Engineer: I have an antibody Fv and its target, coiled-coil-helix-coiled-coil-helix domain-containing protein 7 from Endopterygota.

The target sequence is: MPKNYEAEKNNPCLKEQELSYKCLSKNNFDHGKCELYYANYNNCKEFWNKVRADRRANGIFPYLPDVADRESIKAEYMKTKPT

The starting design is: VH: QVQLVQSGAEVKKPGASVKVSCKASGYTFTDYFINWVRQATGQGLEWMGWMNPENGNTGYAQKFQGRVTMTRNTSISTAYMELSSLRSEDTAVYYCARLAIGSYSYDEIEKHVWGQGTTVTVSS VL: QSVLTQPPSVSAAPGQKVTISCSGSSSNIGYYDVYWYQQLPGTAPKLLIYSDDLQLSGIPDRFSGSKSGTSATLGITGLQTGDEADYYCGTLDKTPNDPVVFGGGTKLTVL

This is the structural model for those sequences.
């Protein structure tokens, strides 16, 4: 069932986003109770924005990797992240 | 089909109160917050507050604290916004909405909806 | 005064590109997702962009969003006369301000 197919294709941080907003919703938007969820979501966005920027700079299309390629690309970035 | 249908236009005098209703259909009313947003003629959107229909919890914009009450009747899937001590500055179109802001799923974002608006005129 | 600052108006000819800015702070745009709404004359607002840069299903690619630091931008290319509308940015805010904040709106005129 492709309920989230379009969202998953375009949003590599879909799960992190949903967890963050679910926390805020359940806690009547008390932001202090949800800071760790939102920090994780923002870190995810920052990571994939860097991946998109690197791929654009190197002419590698699509700039946002296809869903199937994301785990291997993430693993490659974790090996080289400090450098 | 997800819908929010609001009560009709109101004309009020300064100092009165107004209560606008917002009837939901096409979804489980208690699963999603109802927001109230108003817009004076030629002006921008002004968030008034939200209400969680599951438990009745609310959060109000500072500007309206003390004058606004947001409630619901879950048995008829209806939300209400009551604004008291009306002034001419309160003349506006009042919307109820399921806003994308604060939504927790992509389906909710795709199916968020605004009511048709209720014009409230406050004149002496 | 809106918490988020937008230019009051922008204009451009059909076929051209326009951008609409939305300036906030680290407590809102710098922390939370930015949403963009289109309001055609006499209608309720319609969501165009969510999560900073994602188009809602059915929204043409010529509408784009971006964010840098505490500023967000809506881009519209290939302008059509039907794009003439008011445009609002919106987001959450974590300070003791109101938890939902909108920009003051930008009127787009297509000449």
């Amino acid at each position: 069932m492709p309920k989230n197919y379009e969202a998953e294709k375009n949003n590599p941080c879909l799960k992190e986003q949903e967890l963050s907003y679910k926390c805020l919703s359940k806690n009547n938007f008390d932001h202090g109770k949800c800071e760790l969820y939102y920090a994780n979501y923002n870190n995810c966005k920052e990571f994939w924005n860097k991946v998109r920027a690197d791929r654009r700079a190197n002419g590698i299309f699509p700039y946002l990797p296809d869903v199937a390629d994301r785990e291997s690309i993430k693993a490659e970035y974790m090996k080289t992240k400090p450098t | 089909q997800v819908q929010l249908v609001q009560s009709g236009a109101e004309v009020k005098k300064p100092g009165a109160s107004v209560k606008v209703s917002c009837k939901a259909s096409g979804y489980t009313f208690t699963d999603y917050f109802i927001n109230w947003v108003r817009q004076a003629t030629g002006q921008g959107l002004e968030w008034m507050g939200w209400m969680n229909p599951e438990n009745g919890n609310t959060g109000y914009a500072q500007k309206f604290q003390g004058r606004v009450t947001m409630t619901r009747n879950t048995s008829i899937s209806t939300a209400y916004m009551e604004l008291s001590s009306l002034r001419s500055e309160d003349t506006a179109v009042y919307y109820c909405a399921r806003l994308a802001i604060g939504s927790y799923s992509y389906d909710e974002i795709e199916k968020h909806v605004w009511g048709q608006g209720t014009t409230v005129t406050v004149s002496s | 005064q809106s918490v988020l600052t937008q230019p009051p108006s922008v204009s451009a000819a059909p076929g051209q590109k326009v951008t609409i800015s939305c300036s906030g702070s680290s407590s809102n745009i710098g922390y939370y997702d930015v949403y963009w709404y289109q309001q055609l004359p006499g209608t309720a607002p319609k969501l165009l962009i969510y999560s900073d840069d994602l188009q809602l299903s059915g929204i043409p690619d010529r509408f784009s969003g971006s964010k840098s630091g505490t500023s967000a931008t809506l881009g519209i290319t290939g302008l059509q006369t039907g794009d003439e509308a008011d445009y609002y940015c919106g987001t959450l805010d974590k300070t003791p301000n109101d938890p939902v904040v909108f920009g003051g709106g930008t009127k787009l005129t297509v000449l």

How does the antibody sit?

Analyst: The light chain, LC, covers a mostly helical surface. LC D33 hydrogen-bonds to target Q17, Y21 and Y41, and LC S51 also bonds to Q17. LC D33 and LC D52 form salt bridges with target K45, although the like-charged LC K67 is nearby, and LC D53 pairs with target R52. On the heavy chain, HC F33 and HC W50 rest against F29 in a target loop, while HC Y104 lies on target Y21 and K22.

Numbering runs sequentially along each chain, and residues without HC or LC belong to the target. Every structure and binding effect here is a computer prediction, not a measurement.

Engineer: What happens with HC S103F and LC T95S together?

Analyst: The mutant ranks better and becomes the parent, the design that further substitutions build on. In CDR-H3, serine grazes target Y21, while phenylalanine grazes S25. Neither residue at LC 95 keeps a contact with the target, so the contacts leave the gain unexplained.

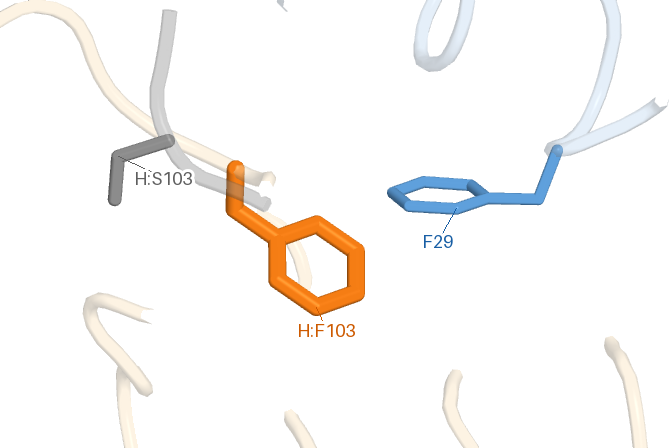
HC S103F is shown near target F29, with the old side chain gray, the new one orange and target residues blue. Here and below, any dashes link polar atoms that lie close in one sampled model; the description keeps to bonds found in a majority of the models.

Engineer: And LC L54N?

Analyst: It ranks lower than the parent. The CDR-L2 leucine lies against target N10 and N11, whereas asparagine holds on to neither. Even these polar residues seem to offer a surface that suits a nonpolar side chain.

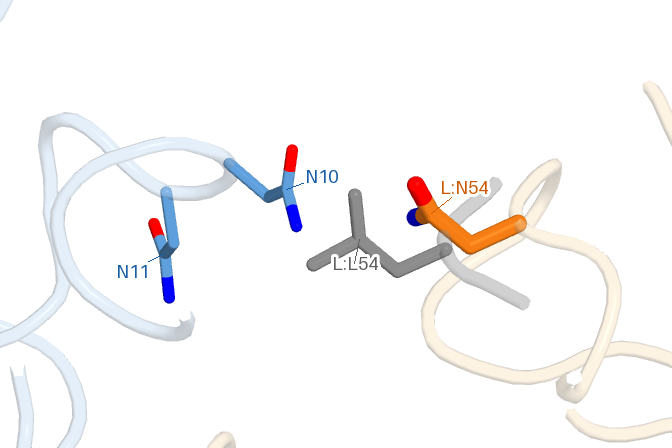
LC L54N is shown with target N10 and N11.

Engineer: What does HC F103S do?

Analyst: Restoring serine is predicted to diminish binding. A faint touch on target S25 shifts back to Y21, and LC D33 and LC Y35 lose their hydrogen bonds to Y21. Since LC S95 stays, this isolates a benefit from the phenylalanine, perhaps through the way it positions neighboring loops.

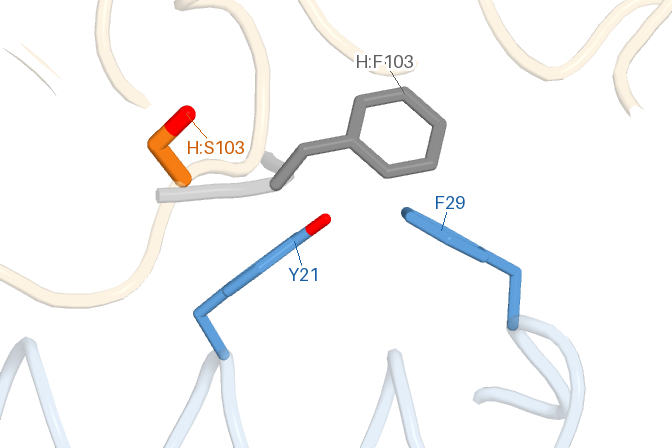
HC F103S appears beside target Y21 and F29.

Engineer: How about HC G102T with LC Y32L?

Analyst: This pair ranks higher and is carried forward. Glycine in CDR-H3 only skims target Y21 and F29, but threonine supplies a side chain that settles against F29. In CDR-L1, leucine keeps the tyrosine's packing against target H31 and Y38 without its hydrogen bond to H31. Target Y21 gains packing from LC L92 and loses its bond to LC D33. Added packing may outweigh the lost bonds, though neither substitution can be credited alone.

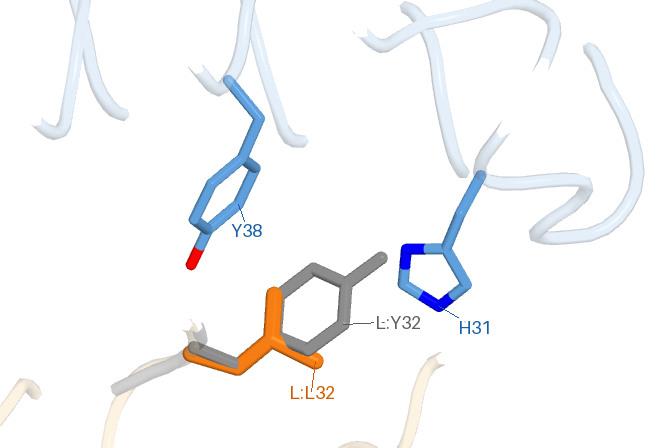
LC Y32L is drawn with target H31 and Y38.

Engineer: What comes of LC S57P plus LC L92T?

Analyst: The mutant ranks worse. The CDR-L3 leucine touches the rings of target Y21, F29 and H31, while the shorter, more polar threonine scarcely reaches H31. That is a plausible cause. LC 57 has no lasting contact either way, but proline could still affect its loop.

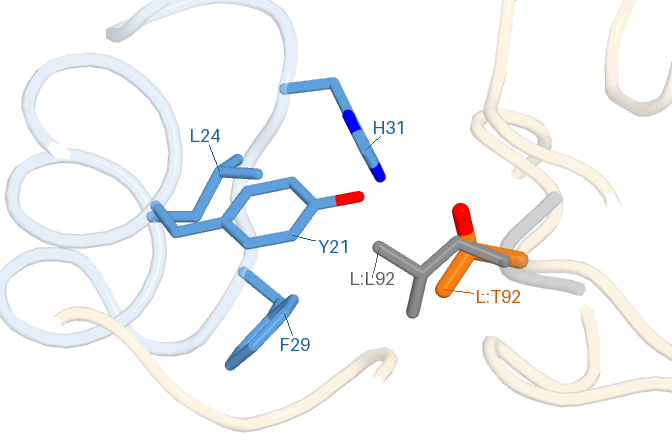
LC L92T is shown among target Y21, L24, F29 and H31.

Engineer: And HC F33N?

Analyst: That substitution is predicted to diminish binding. Phenylalanine in CDR-H1 presses against target S25 and F29, and asparagine merely brushes F29. LC D33 regains its hydrogen bond to target Y21, which apparently cannot make up for the missing aromatic surface.

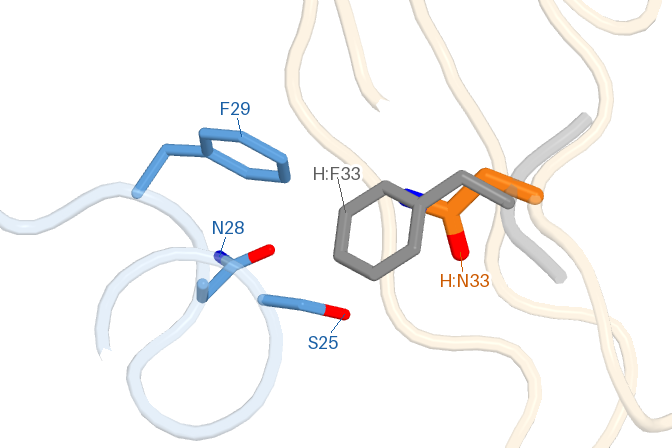
HC F33N appears with target S25, N28 and F29.

Engineer: How does LC L92F fare?

Analyst: It ranks far lower. Phenylalanine keeps the leucine's contacts with target Y21 and F29 but loses H31, while the LC D33 bond to Y21 returns. Such modest changes hardly explain so large a drop. A rigid ring may fit poorly among the target's own rings.

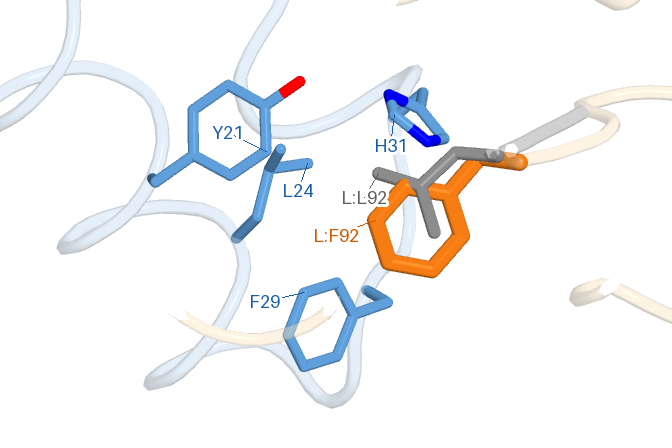
LC L92F is drawn among target Y21, L24, F29 and H31.

Engineer: What about LC Y31F with LC K94F?

Analyst: Together they rank far worse. LC 31 keeps its packing against target Y38 and its backbone hydrogen bond to N42. At LC 94, lysine touches target H31 and forms a salt bridge with E35, whereas phenylalanine spreads over L24, H31, E35 and Y38 and adds a backbone bond to H31.

Besides the E35 bridge, the mutant loses the one between LC D53 and R52, along with the packing of LC L32 on H31 and LC L92 on Y21. The new local contacts seem to come at the expense of the wider interface.

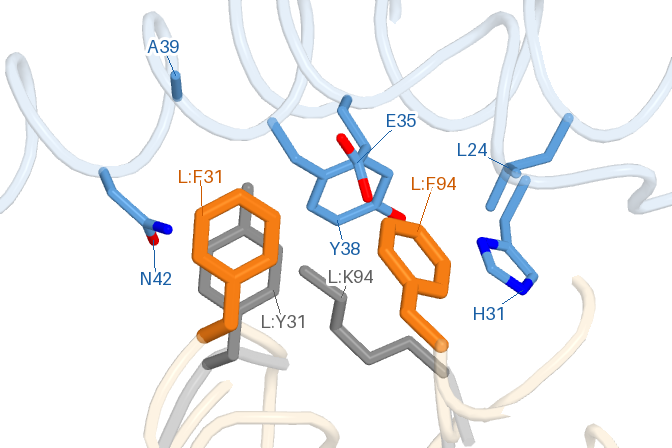
LC Y31F and LC K94F are shown with target residues including H31, E35, Y38 and N42.

Engineer: And LC L54K combined with LC L92R?

Analyst: The combination is predicted to diminish binding sharply. In the parent, LC L54 covers target N10 and N11, and LC L92 meets Y21, F29 and H31. The mutant cannot be placed reliably, so its contacts are unknown. Long, charged side chains may be unsuited to one or both packing sites.

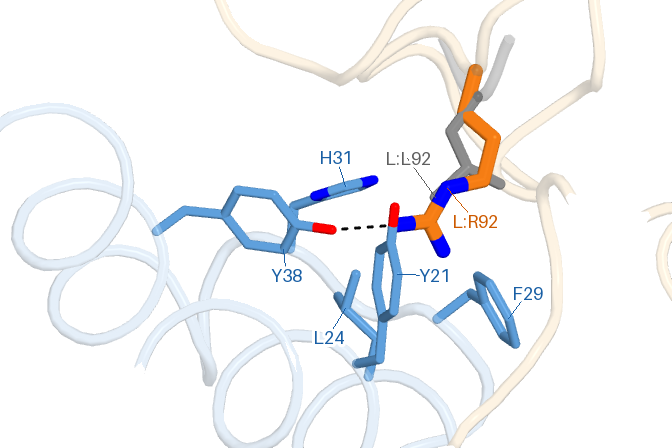
LC L92R appears with target Y21, L24, F29, H31 and Y38.

Engineer: Where does LC Y31H with LC S51Y land?

Analyst: It ranks much lower, and how it would sit is uncertain. The parent's LC Y31 engages target Y38 and N42, and the small LC S51 hydrogen-bonds to Q17. Tyrosine might crowd the serine's site, but its effect cannot be separated from the histidine's.

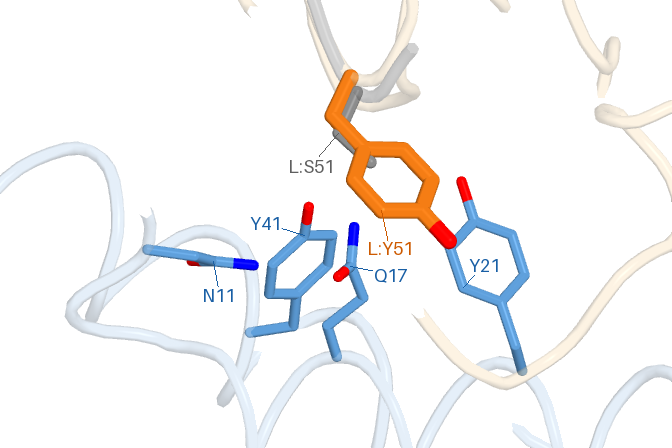
LC S51Y is drawn with target N11, Q17, Y21 and Y41.

Engineer: What does LC P99L do?

Analyst: It is predicted to boost binding, and this mutant becomes the parent. The CDR-L3 proline makes no persistent contact, while leucine reaches target F29, a natural partner for a nonpolar side chain. The surroundings adjust too: HC W50 picks up target N28, and LC Y31 packs against and hydrogen-bonds to target H31. Meanwhile LC L32 leaves H31 and Y38, and LC L92 leaves F29. The gain may reflect both the new contact and this resettling.

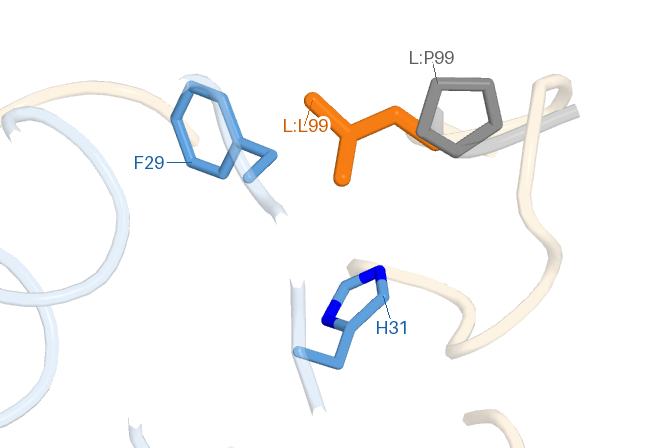
LC P99L is shown beside target F29 and H31.

Engineer: How about LC Y31I and LC D33V?

Analyst: That mutant ranks far worse and has no dependable bound arrangement. In the parent, LC Y31 engages target H31, Y38 and N42, while LC D33 bonds to Q17, Y21 and Y41 and pairs with K45. Valine offers neither charge nor side-chain hydrogen bonds, and isoleucine lacks the tyrosine's ring and hydroxyl, so either loss could matter.

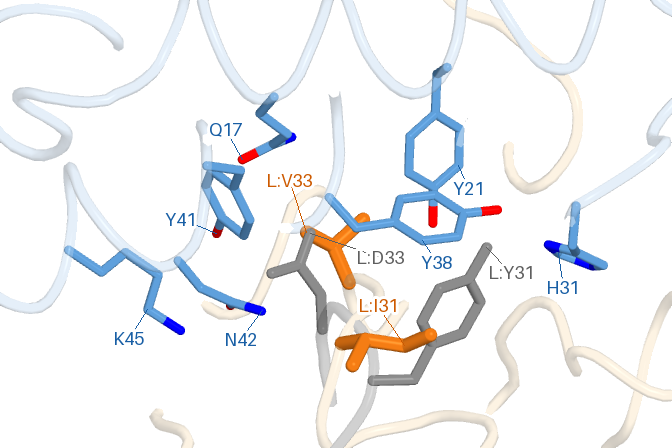
LC D33V and LC Y31I appear with target residues including Q17, Y21, H31, Y38, Y41 and K45.

Engineer: And HC F103L with LC L99F?

Analyst: These are predicted to diminish binding greatly. HC 103 only grazes target Y21 with either side chain. At LC 99, the leucine's packing against target F29 fades to a glancing touch, despite the larger replacement. LC L92 regains F29, and LC L32 replaces LC K94 against Y38. A poorly fitting ring may be responsible, but losing HC F103 could also contribute, as it does with serine.

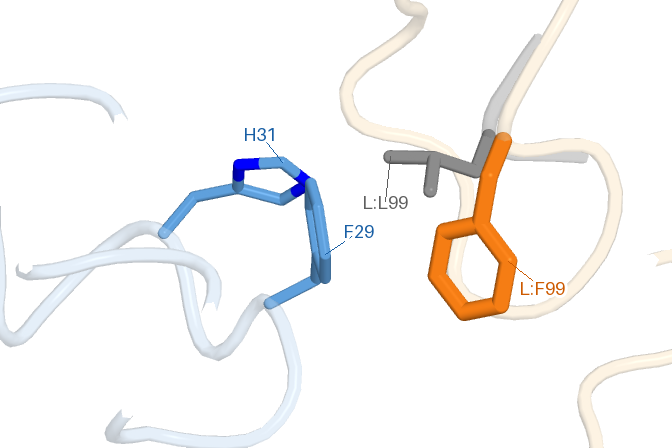
LC L99F is drawn beside target F29 and H31.

Engineer: What is the effect of LC D93E?

Analyst: The mutant ranks about level with the parent, which stays. Both residues make a backbone hydrogen bond to target H31, which probably explains why a longer acidic side chain is tolerated. LC S95 adds its own backbone bond to H31 without evident benefit.

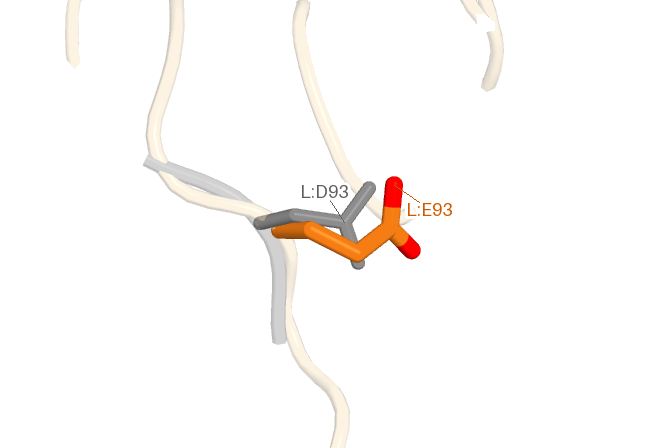
LC D93E is shown with no target residue near enough to draw.

Engineer: What about LC L32E plus LC D33W?

Analyst: The pair ranks far lower, with no trustworthy placement on the target. In this parent, LC L32 lies against target Y21 and Y41 and makes a backbone bond to K45. Glutamate would bring charge to that aromatic patch, while tryptophan would replace the compact aspartate serving Q17, Y21, Y41 and K45 with a bulky, neutral ring system. Either could disrupt the site.

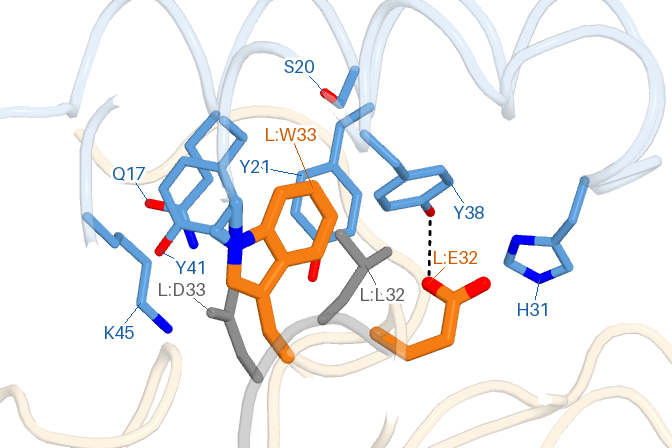
LC D33W and LC L32E appear with target residues including Q17, Y21, Y41 and K45.

Engineer: How do LC D52P and LC L99G fare?

Analyst: They rank much worse. Proline gives up the salt bridge to target K45, glycine gives up the packing against F29, and neither finds another stable contact. LC L92 returns to F29, but LC D93 loses its backbone bond to H31 and LC K94 leaves Y38. Both substitutions also alter backbone flexibility, which may add to the cost.

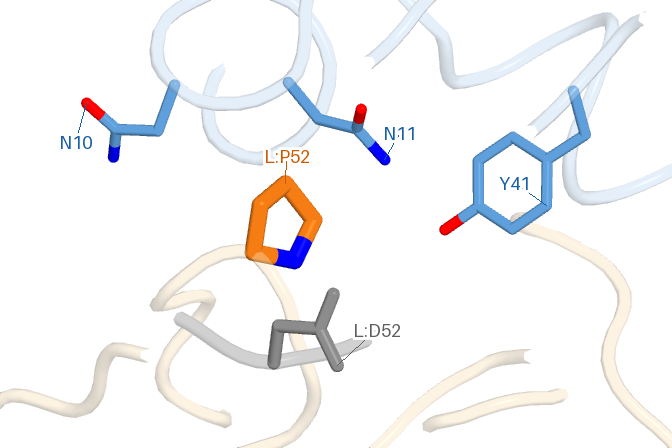
LC D52P is shown with target N10, N11 and Y41, with the old binder overlaid on the new pose.

Engineer: And HC W50M with LC D93T?

Analyst: This mutant ranks lower. In CDR-H2, tryptophan rests on target N28, whereas methionine meets F29. HC T102 loses F29, while LC L92 gains it and LC L32 gains Y38. Threonine at LC 93 preserves the backbone bond to target H31, so rearrangement around the methionine is the likelier cause, though it is not isolated.

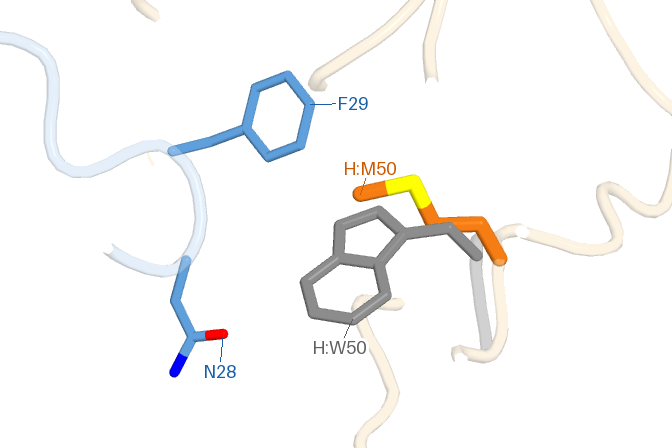
HC W50M is drawn with target N28 and F29.

Engineer: What happens with LC Q55R and LC L92M?

Analyst: The pair is predicted to diminish binding. LC 55 makes no sustained contact before or after. At LC 92, leucine now only skims target Y21 and L24, while methionine packs against both, plus F29 and H31. However, LC Y31 loses its hold on target H31, and LC L32 trades Y21 for H31 and Y38. Methionine may unsettle CDR-L1, although the arginine's added charge could also matter.

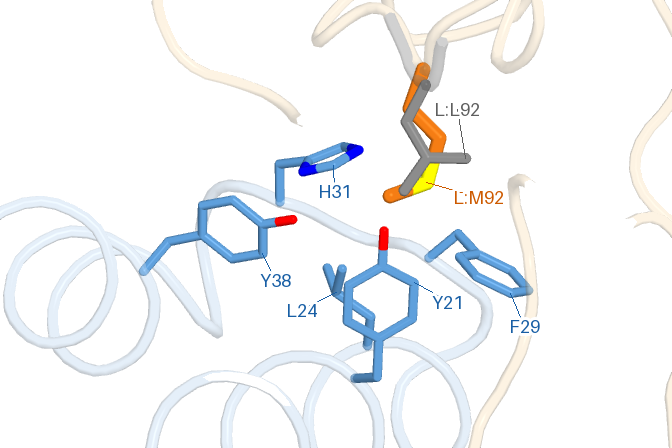
LC L92M appears among target Y21, L24, F29, H31 and Y38.

Engineer: Which design is best overall?

Analyst: The one carrying HC G102T, HC S103F, LC Y32L, LC T95S and LC P99L. It ranks far better than the start, and its interface is predicted with confidence.

Its sequence is: VH: QVQLVQSGAEVKKPGASVKVSCKASGYTFTDYFINWVRQATGQGLEWMGWMNPENGNTGYAQKFQGRVTMTRNTSISTAYMELSSLRSEDTAVYYCARLAITFYSYDEIEKHVWGQGTTVTVSS VL: QSVLTQPPSVSAAPGQKVTISCSGSSSNIGYLDVYWYQQLPGTAPKLLIYSDDLQLSGIPDRFSGSKSGTSATLGITGLQTGDEADYYCGTLDKSPNDLVVFGGGTKLTVL

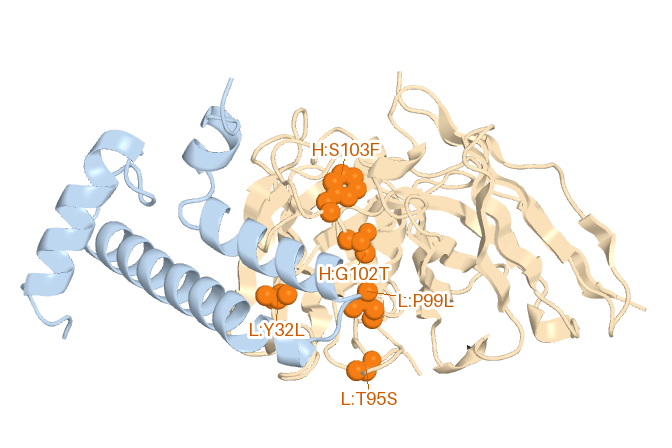
The whole final complex shows the target in pale blue, the binder in pale orange and side chains that differ from the start as orange spheres.

Engineer: So what does this target want from a binder?

Analyst: Along the helices, the predictions favor compact polar and acidic side chains: LC D33 among target Q17, Y21, Y41 and K45, LC S51 at Q17, and LC D52 and LC D53 opposite K45 and R52. Packing surrounds them, with LC Y31 on H31 and Y38, LC L32 and HC Y104 on Y21, and LC L54 on N10 and N11.

At the target loop, they favor fitted, largely nonpolar surfaces: HC F33, HC T102 and LC L99 around F29, and HC W50 on N28. They also prefer phenylalanine at HC 103 and leucine at LC 92, despite little direct contact. Single substitutions support HC F33, HC F103, LC L54, LC L92 and LC L99, while the other preferences rest on paired substitutions or modelled contacts.

The predictions disfavor removing the acids that face K45, replacing nonpolar packing residues with polar or charged ones, and adding aromatic bulk to CDR-L3. Extra contacts at one position appear to be a poor trade when they displace those of its neighbors.